Editing a minibinder against a four-helix bundle protein

The binder covers a patch of a four-helix bundle protein from Acidobacteriota, formed by the target's N-terminal loop, the start of the following helix, its C-terminal helix and a region near mid-chain. Structures and outcomes here are all computed, and none has been checked by experiment.

Target sequence: MAERSGPVRKYTDLLVYKQAYRLALEVSKLTRTFPRHEQYELGRQLRACSRSVGANIVEGWAKRNSAAEFKRHLVIASGECAETKYWLDLACDEGLAPRSQCETLKGEYSKLGMMIHNLWKEWRKLG

Starting binder: MESEAETILRALRAYARKTNDEDVRRNIILFLAEFESQAADREDKEEVAREVRRHLDEALSTGKPDGLVEFLARRLAEFRELS

The two are predicted to dock like this:
């Protein structure tokens, strides 16, 4: 069995994971400012999507010896980024969050989606 | 004609395709993905590419990728700190 010689050996070393985790915490913080009923409604949806990004990265990394499986989870994680942006738009349009904060988070999820796509692309070529 | 950085990164990718060391290949994949994700915002991308070239040339001349892998890992850690 080949020994790992590279420094990246666990999912916590992945930039896409670190960003997904940080953003999930920021989304959680935002949803705690919603009226209580919305924390359990729209806030719950928003948190679920934001948390699913990191969860899929972790599961995909665990299965990375199958390039197809890692890539599949990266596609799912990218979709969850897009869904998180949808819920952010809705939260802003319903007056639950300031527009500037929603636009900032949407930009961050757009960047995360691009990072996930670039990882998927390079893994497809070389993985 | 593509930039010096693009030429160097293509050479790095070619090295990754030929290596039998899965961990070396995976570290290169991660570096390429992260460098591409930040390339538009980087002010030092040509300098980083020249460092890659230096380490890649060493790996090719010695047959030992250890220095290259260590360098790429260091730059990956820096990407994580700036994010």
């Amino acid at each position: 069995m080949a020994e790992r010689s590279g420094p990246v050996r666990k999912y916590t070393d992945l930039l896409v994971y670190k960003q997904a985790y940080r953003l999930a915490l920021e989304v959680s913080k935002l949803t705690r400012t919603f009226p209580r009923h919305e924390q359990y409604e729209l806030g719950r949806q928003l948190r679920a999507c934001s948390r699913s990004v990191g969860a899929n990265i972790v599961e995909g990394w665990a299965k990375r010896n199958s390039a197809a499986e890692f890539k599949r989870h990266l596609v799912i994680a990218s979709g969850e980024c897009a869904e998180t942006k949808y819920w952010l738009d809705l939260a802003c349009d319903e007056g639950l969050a300031p527009r500037s904060q929603c636009e900032t988070l949407k930009g961050e999820y757009s960047k995360l989606g691009m990072m996930i796509h670039n990882l998927w692309k390079e893994w497809r070529k070389l993985g | 004609m593509e930039s010096e950085a693009e030429t160097i990164l293509r050479a790095l990718r070619a090295y990754a395709r030929k290596t039998n060391d899965e961990d070396v290949r995976r570290n290169i994949i991660l570096f390429l993905a992260e460098f591409e994700s930040q390339a538009a915002d980087r002010e030092d991308k040509e300098e980083v590419a020249r460092e890659v070239r230096r380490h890649l040339d060493e790996a090719l001349s010695t047959g030992k990728p250890d220095g290259l892998v260590e360098f790429l890992a260091r730059r990956l850690a820096e990407f994580r700190e700036l994010s």

The 83-residue binder lays its second helix across this patch, supported by its first and fourth. Every edit is to the binder, and each variant is compared with the baseline, the best design up to that point.

1. Arg26Trp/Leu76Arg is expected to be a stronger binder and becomes the baseline. In helix 2, Arg26 hydrogen-bonds to target Asn65 and the Arg64 backbone, but sits near Arg64's positive charge. Tryptophan removes that likely repulsion, keeps contact with target Arg64 and Trp123, and adds the aromatic Trp61 and Phe70. In helix 4, Leu76 only grazes target Val8, whereas arginine hydrogen-bonds to the target's Asp13 backbone. Either edit could explain the gain.

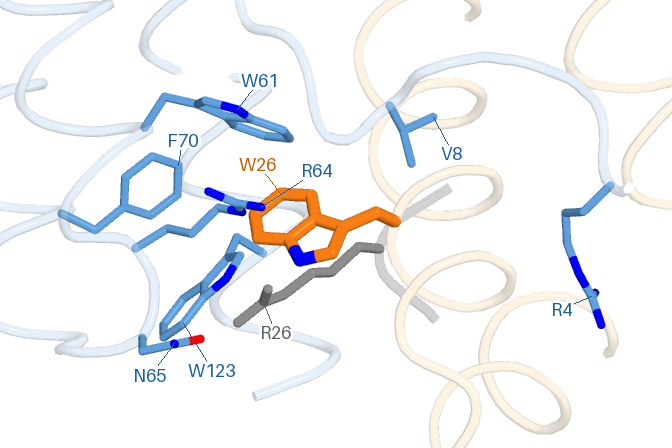
Arg26Trp, with the old side chain gray, the new one orange, and target residues including Trp61, Arg64, Phe70 and Trp123 blue. Each close-up shows one of several predicted models, with close polar atoms joined by dashes; the text goes by what most predictions agree on, which may be fewer bonds.

2. Arg13Tyr/Ile29Met/Glu70Ile ranks far lower and is dropped. The variant cannot be placed reliably, so only the old contacts offer clues. Arg13, in helix 1, forms a salt bridge with target Glu122 that tyrosine cannot make. Ile29 lies against target Glu122, Trp123 and Leu126, while Glu70 has no lasting contact.

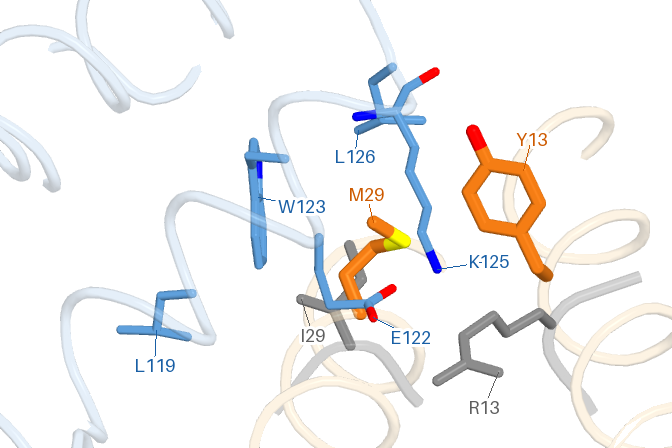
Ile29Met and Arg13Tyr with target Glu122, Trp123, Lys125 and Leu126.

3. Ala33Val/Arg80Ala is predicted to be harmful, so the baseline stays. Val33 keeps alanine's contacts with target Leu119 and Glu122 and adds Asn118. In helix 4, Arg80 hydrogen-bonds to the target's Asp13 backbone and rests against Leu15 and Lys18, whereas alanine only brushes Leu15. That loss is a plausible cause, though valine may contribute.

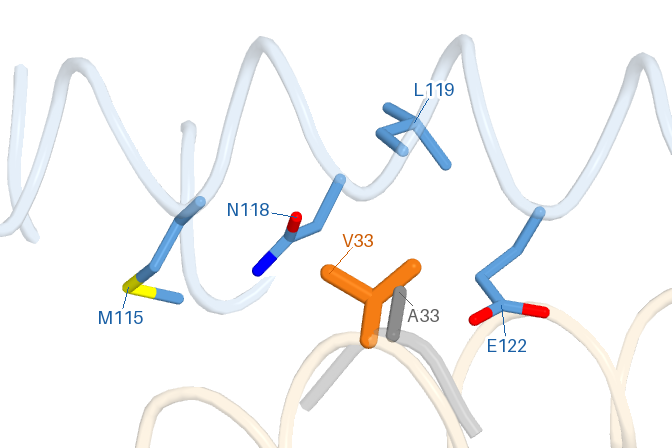
Ala33Val with target Met115, Asn118, Leu119 and Glu122.

4. Ala33Ser is predicted to be neutral and is not adopted. Serine keeps target Leu119 and Glu122 as neighbors and reaches Asn118, while binder Gln38 slips off target Leu15. A small hydroxyl seems tolerable in this partly polar spot.

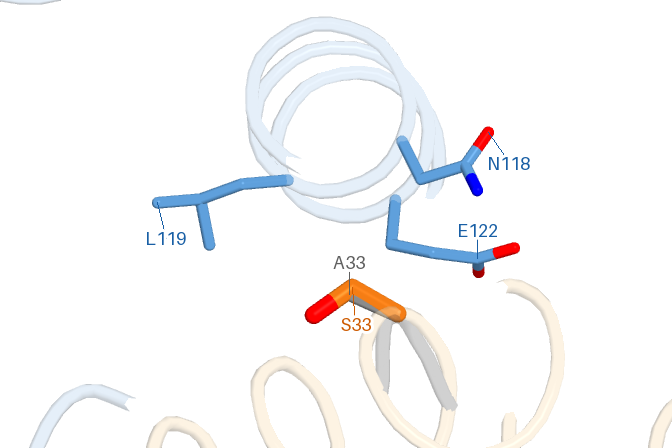
Ala33Ser with target Asn118, Leu119 and Glu122.

5. Glu36Gln is predicted to be beneficial and is carried forward. In the baseline, this helix 2 glutamate only skims target Asn118 and Glu122. Glutamine hydrogen-bonds to Glu122. The likely advantage is that a neutral amide can donate a hydrogen bond to a carboxylate, which another acid would repel.

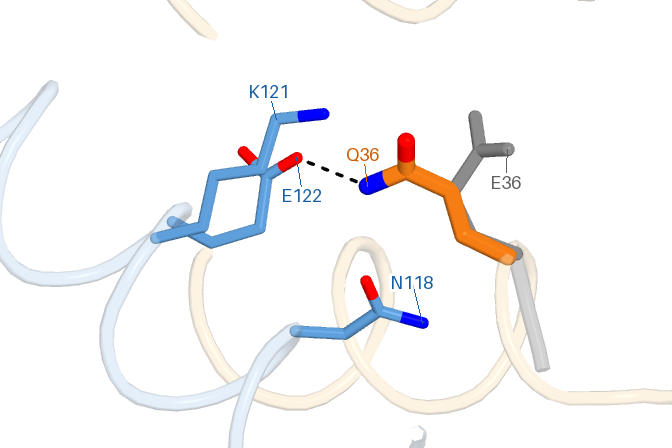
Glu36Gln with target Asn118, Lys121 and Glu122.

6. Ala33Ser/Gln38Ile ranks higher, and both edits join the baseline. Ser33 has the same neighbors as alanine, and Ile38, like glutamine, only brushes target Leu15. Binder Arg25 gains contact with target Leu126. Serine's earlier neutral result points toward isoleucine, but the baseline has changed since then and the contacts explain little.

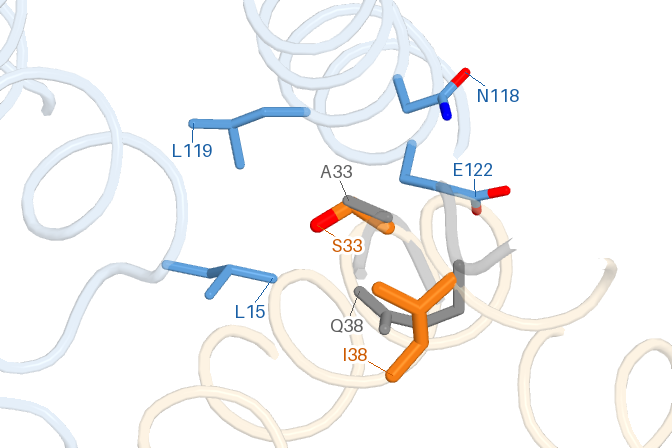
Ala33Ser and Gln38Ile with target Leu15, Asn118, Leu119 and Glu122.

7. With Glu34Ile, the design is expected to be a much weaker binder, and the edit is discarded. Both side chains touch target Leu15 from helix 2, but only glutamate hydrogen-bonds to its backbone. Binder Arg76 and Arg80 also lose their bonds to the target's Asp13 backbone, suggesting that Glu34 steadies a wider polar network.

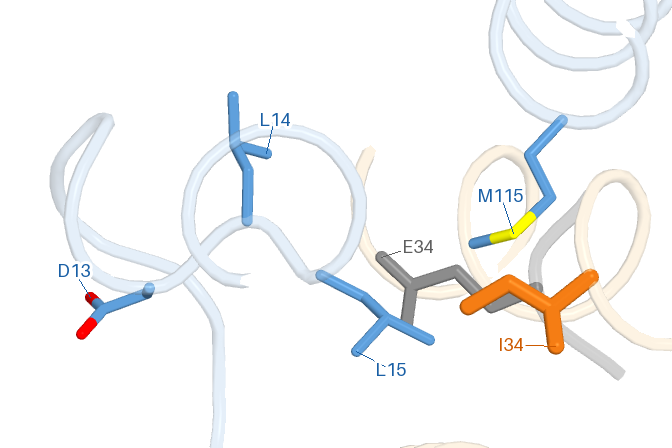
Glu34Ile with target Asp13, Leu14, Leu15 and Met115.

8. Arg25Lys/Ile29Glu/Arg80Tyr is predicted to be strongly deleterious and is set aside. Its placement is too uncertain to read new contacts. Glu29 would put an acid beside target Glu122 and the hydrophobic Trp123 and Leu126. Tyr80 may not reproduce arginine's bond to the target's Asp13 backbone, and Lys25 alters a contact with target Leu126. The causes cannot be separated.

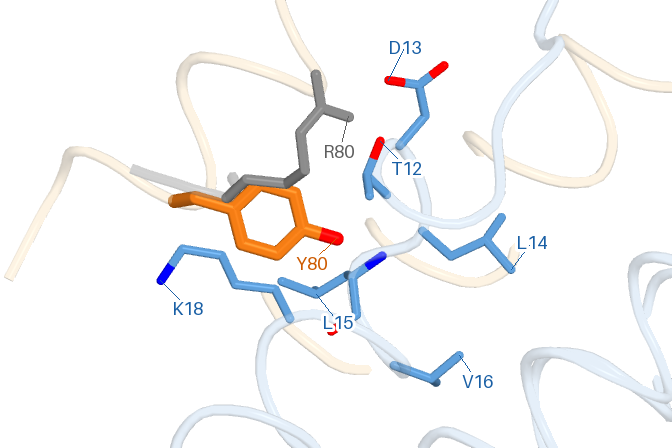
Arg80Tyr, laid onto the earlier design's pose, with target Asp13, Leu15 and Lys18.

9. Trp26Arg/Arg76Leu, which reverses the first variant's edits, ranks far lower and is not kept. Arg26 regains its hydrogen bonds, but leaves target Trp61 and Phe70 and again faces Arg64's charge. Leu76 loses the bond to the target's Asp13 backbone. This supports the pair without showing which member matters more.

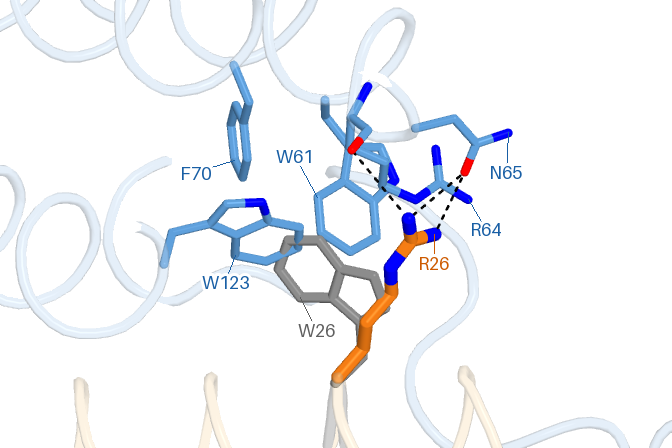
Trp26Arg with target Trp61, Arg64, Asn65, Phe70 and Trp123.

10. Arg13Trp/Gln36Tyr/Arg74Tyr is predicted to be very harmful, leaving the baseline unchanged. No dependable binding arrangement emerges. Bulky aromatics replace two partners of target Glu122, the salt-bridging Arg13 and the hydrogen-bonding Gln36, which may explain the drop. Arg74, in helix 4, has no regular contact to lose.

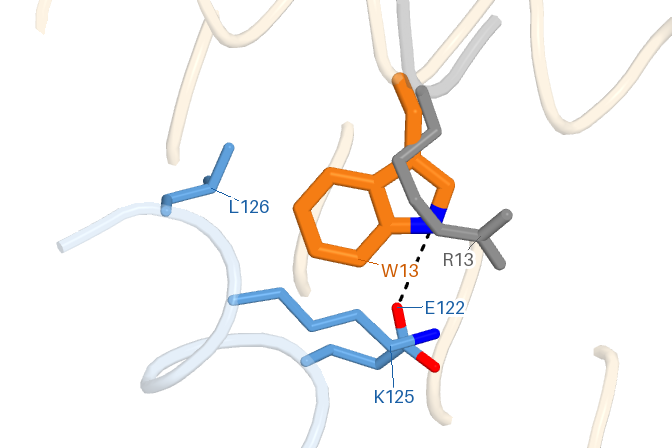
Arg13Trp with target Glu122, Lys125 and Leu126.

11. Ser33Thr/Asp41Gly/Arg80Lys gives what is expected to be a weaker binder and is dropped. Lys80 reproduces arginine's contacts, and loop position 41 stays off the target. Thr33 loses target Glu122, and binder Asp23 leaves target Pro7. Threonine's branch may fit poorly, or glycine may loosen the loop.

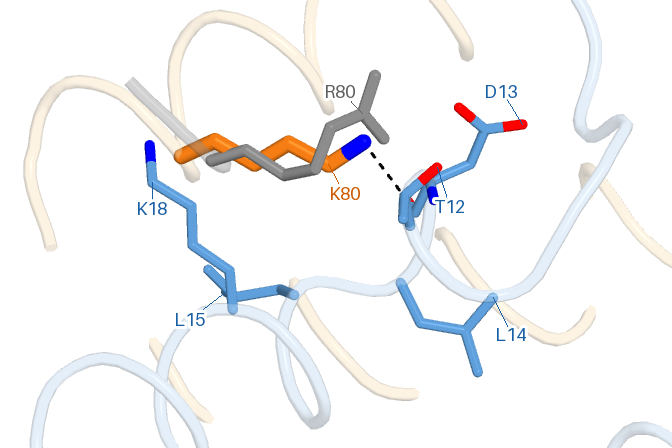
Arg80Lys with target Asp13, Leu15 and Lys18.

12. Ser33Val/Ile38Ala/Arg76Leu ranks much lower and is discarded. The model cannot settle on how it sits. Leucine cannot make Arg76's bond to the target's Asp13 backbone, alanine shortens a side chain near target Leu15, and valine brings branching back to position 33. Any of these could contribute.

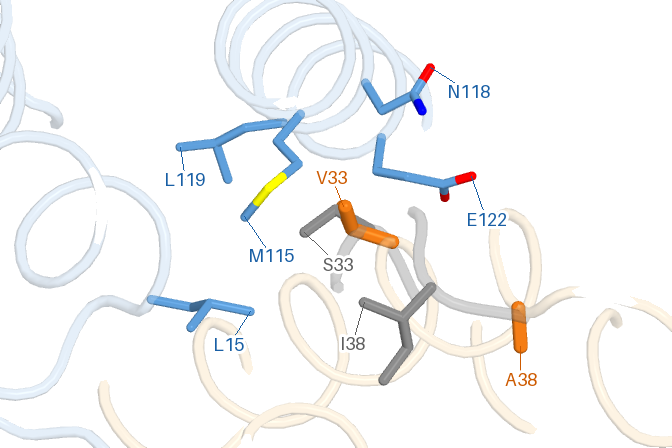
Ser33Val and Ile38Ala with target Leu15, Asn118, Leu119 and Glu122.

13. Leu30Val/Leu72Met/Ser83Leu is predicted to be helpful and becomes the baseline. Val30 keeps leucine's contacts with target Val8, Leu14 and Trp61, and position 72 stays off the target. At the binder's C-terminus, Ser83 touches only target Gln19, while leucine also reaches the hydrophobic Leu15 and Met115. Binder Asn27 gains a bond to the target's Val8 backbone and Ala73 meets target Gly6, though Arg80 loses its bond to Asp13. Leu83's added burial is a plausible cause but is not isolated.

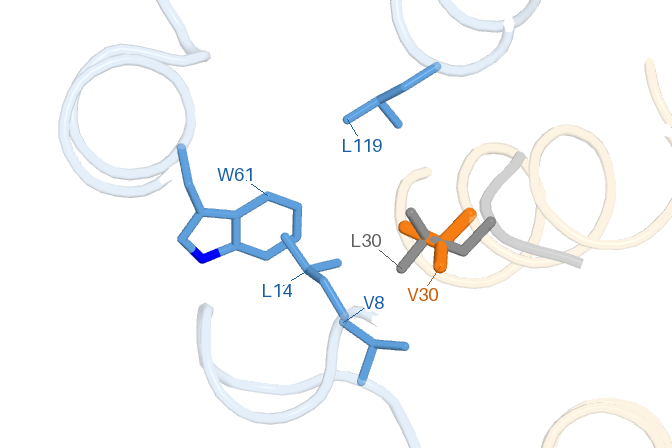
Leu30Val with target Val8, Leu14, Trp61 and Leu119.

14. Ile8Leu/Lys64Asp/Ala73Gly is predicted to be deleterious and is not adopted. Binder positions 8 and 64 make no lasting target contact before or after. In helix 4, Ala73 rests against target Gly6, while glycine only skims Ser5 and Gly6. That lost methyl is the visible change, but effects within the binder are possible.

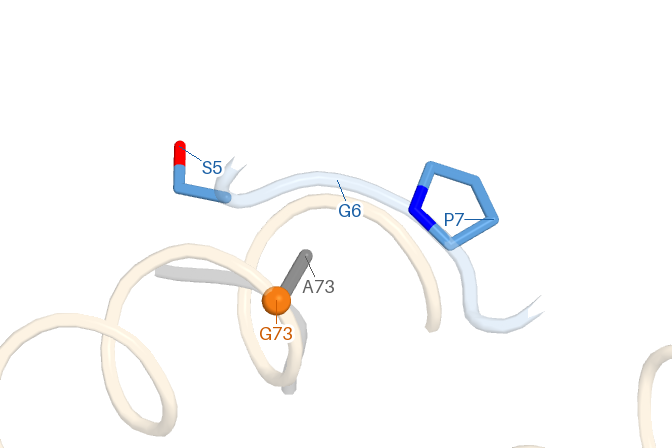
Ala73Gly with target Ser5, Gly6 and Pro7.

15. Ser61Arg/Ala73Gly is predicted to be harmless but no improvement, so the baseline stays. Position 61, in helix 3, remains off the target, and Gly73 again only grazes target Gly6. Unless arginine compensates, this suggests that the previous decline involves Ile8Leu or Lys64Asp.

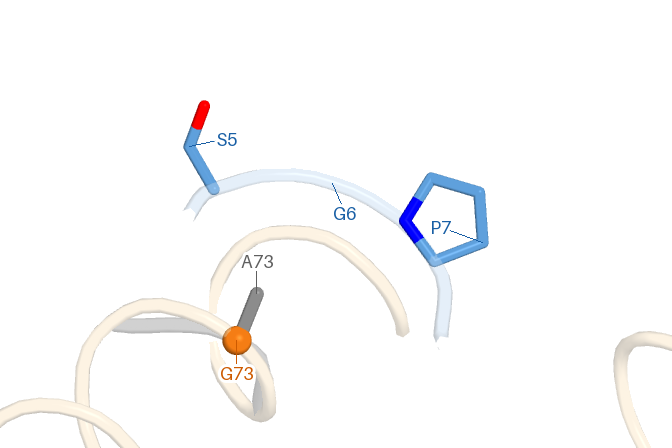
Ala73Gly near target Ser5, Gly6 and Pro7.

16. Arg13Met/Arg76Phe is expected to make a far weaker binder and is dropped. Met13 still touches target Glu122, Lys125 and Leu126 but cannot form the salt bridge. Phe76 loses arginine's contact with target Val8 and its bond to the Asp13 backbone. Hydrophobic bulk apparently cannot replace at least one of these polar interactions.

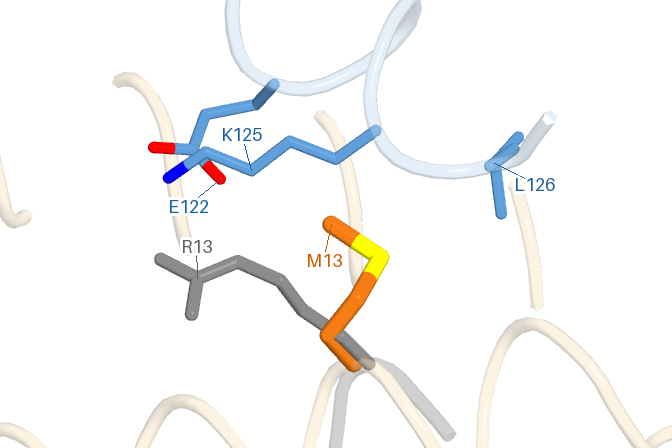
Arg13Met with target Glu122, Lys125 and Leu126.

The best design overall is variant 13, which carries Arg26Trp/Leu30Val/Ala33Ser/Glu36Gln/Gln38Ile/Leu72Met/Leu76Arg/Ser83Leu. It ranks far higher than the start, and its interface is predicted with confidence.

Final binder: MESEAETILRALRAYARKTNDEDVRWNIIVFLSEFQSIAADREDKEEVAREVRRHLDEALSTGKPDGLVEFMARRRAEFRELL

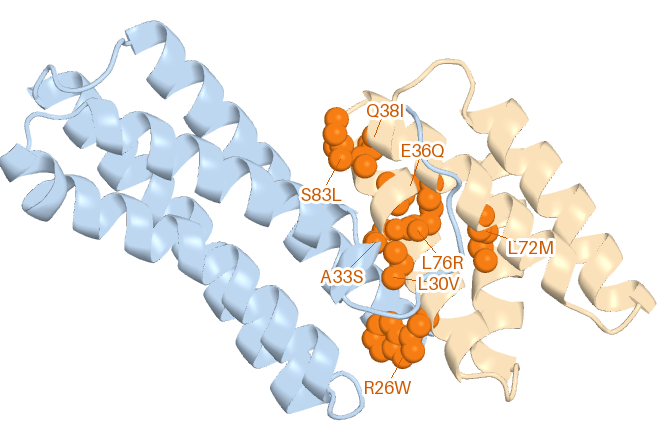
The final complex, with the target pale blue, the binder pale orange and side chains that differ from the start as orange spheres.

For this target, the predictions favor hydrophobic contacts bordered by specific polar partners. Binder Trp26 fits against target Trp61, Phe70 and Trp123, while aliphatic side chains at 29, 30 and 83 cover target Leu126, Val8/Leu14 and Leu15/Met115, respectively. Binder Glu34 and Arg76 hydrogen-bond to the target backbone at Leu15 and Asp13, and a long side chain at 80 lies along Leu15 and Lys18. Around target Glu122, the favored choices are arginine at 13, alanine or serine at 33, and glutamine over glutamate at 36, although Gln36's hydrogen bond is not evident in the final model.

The predictions argue against hydrophobic replacements at 13, 34 and 76, branching at 33, an acid at 29, and arginine at 26 beside target Arg64. Only the preferences at 34 and 36 rest on single edits that changed the ranking; the rest are inferred from combinations.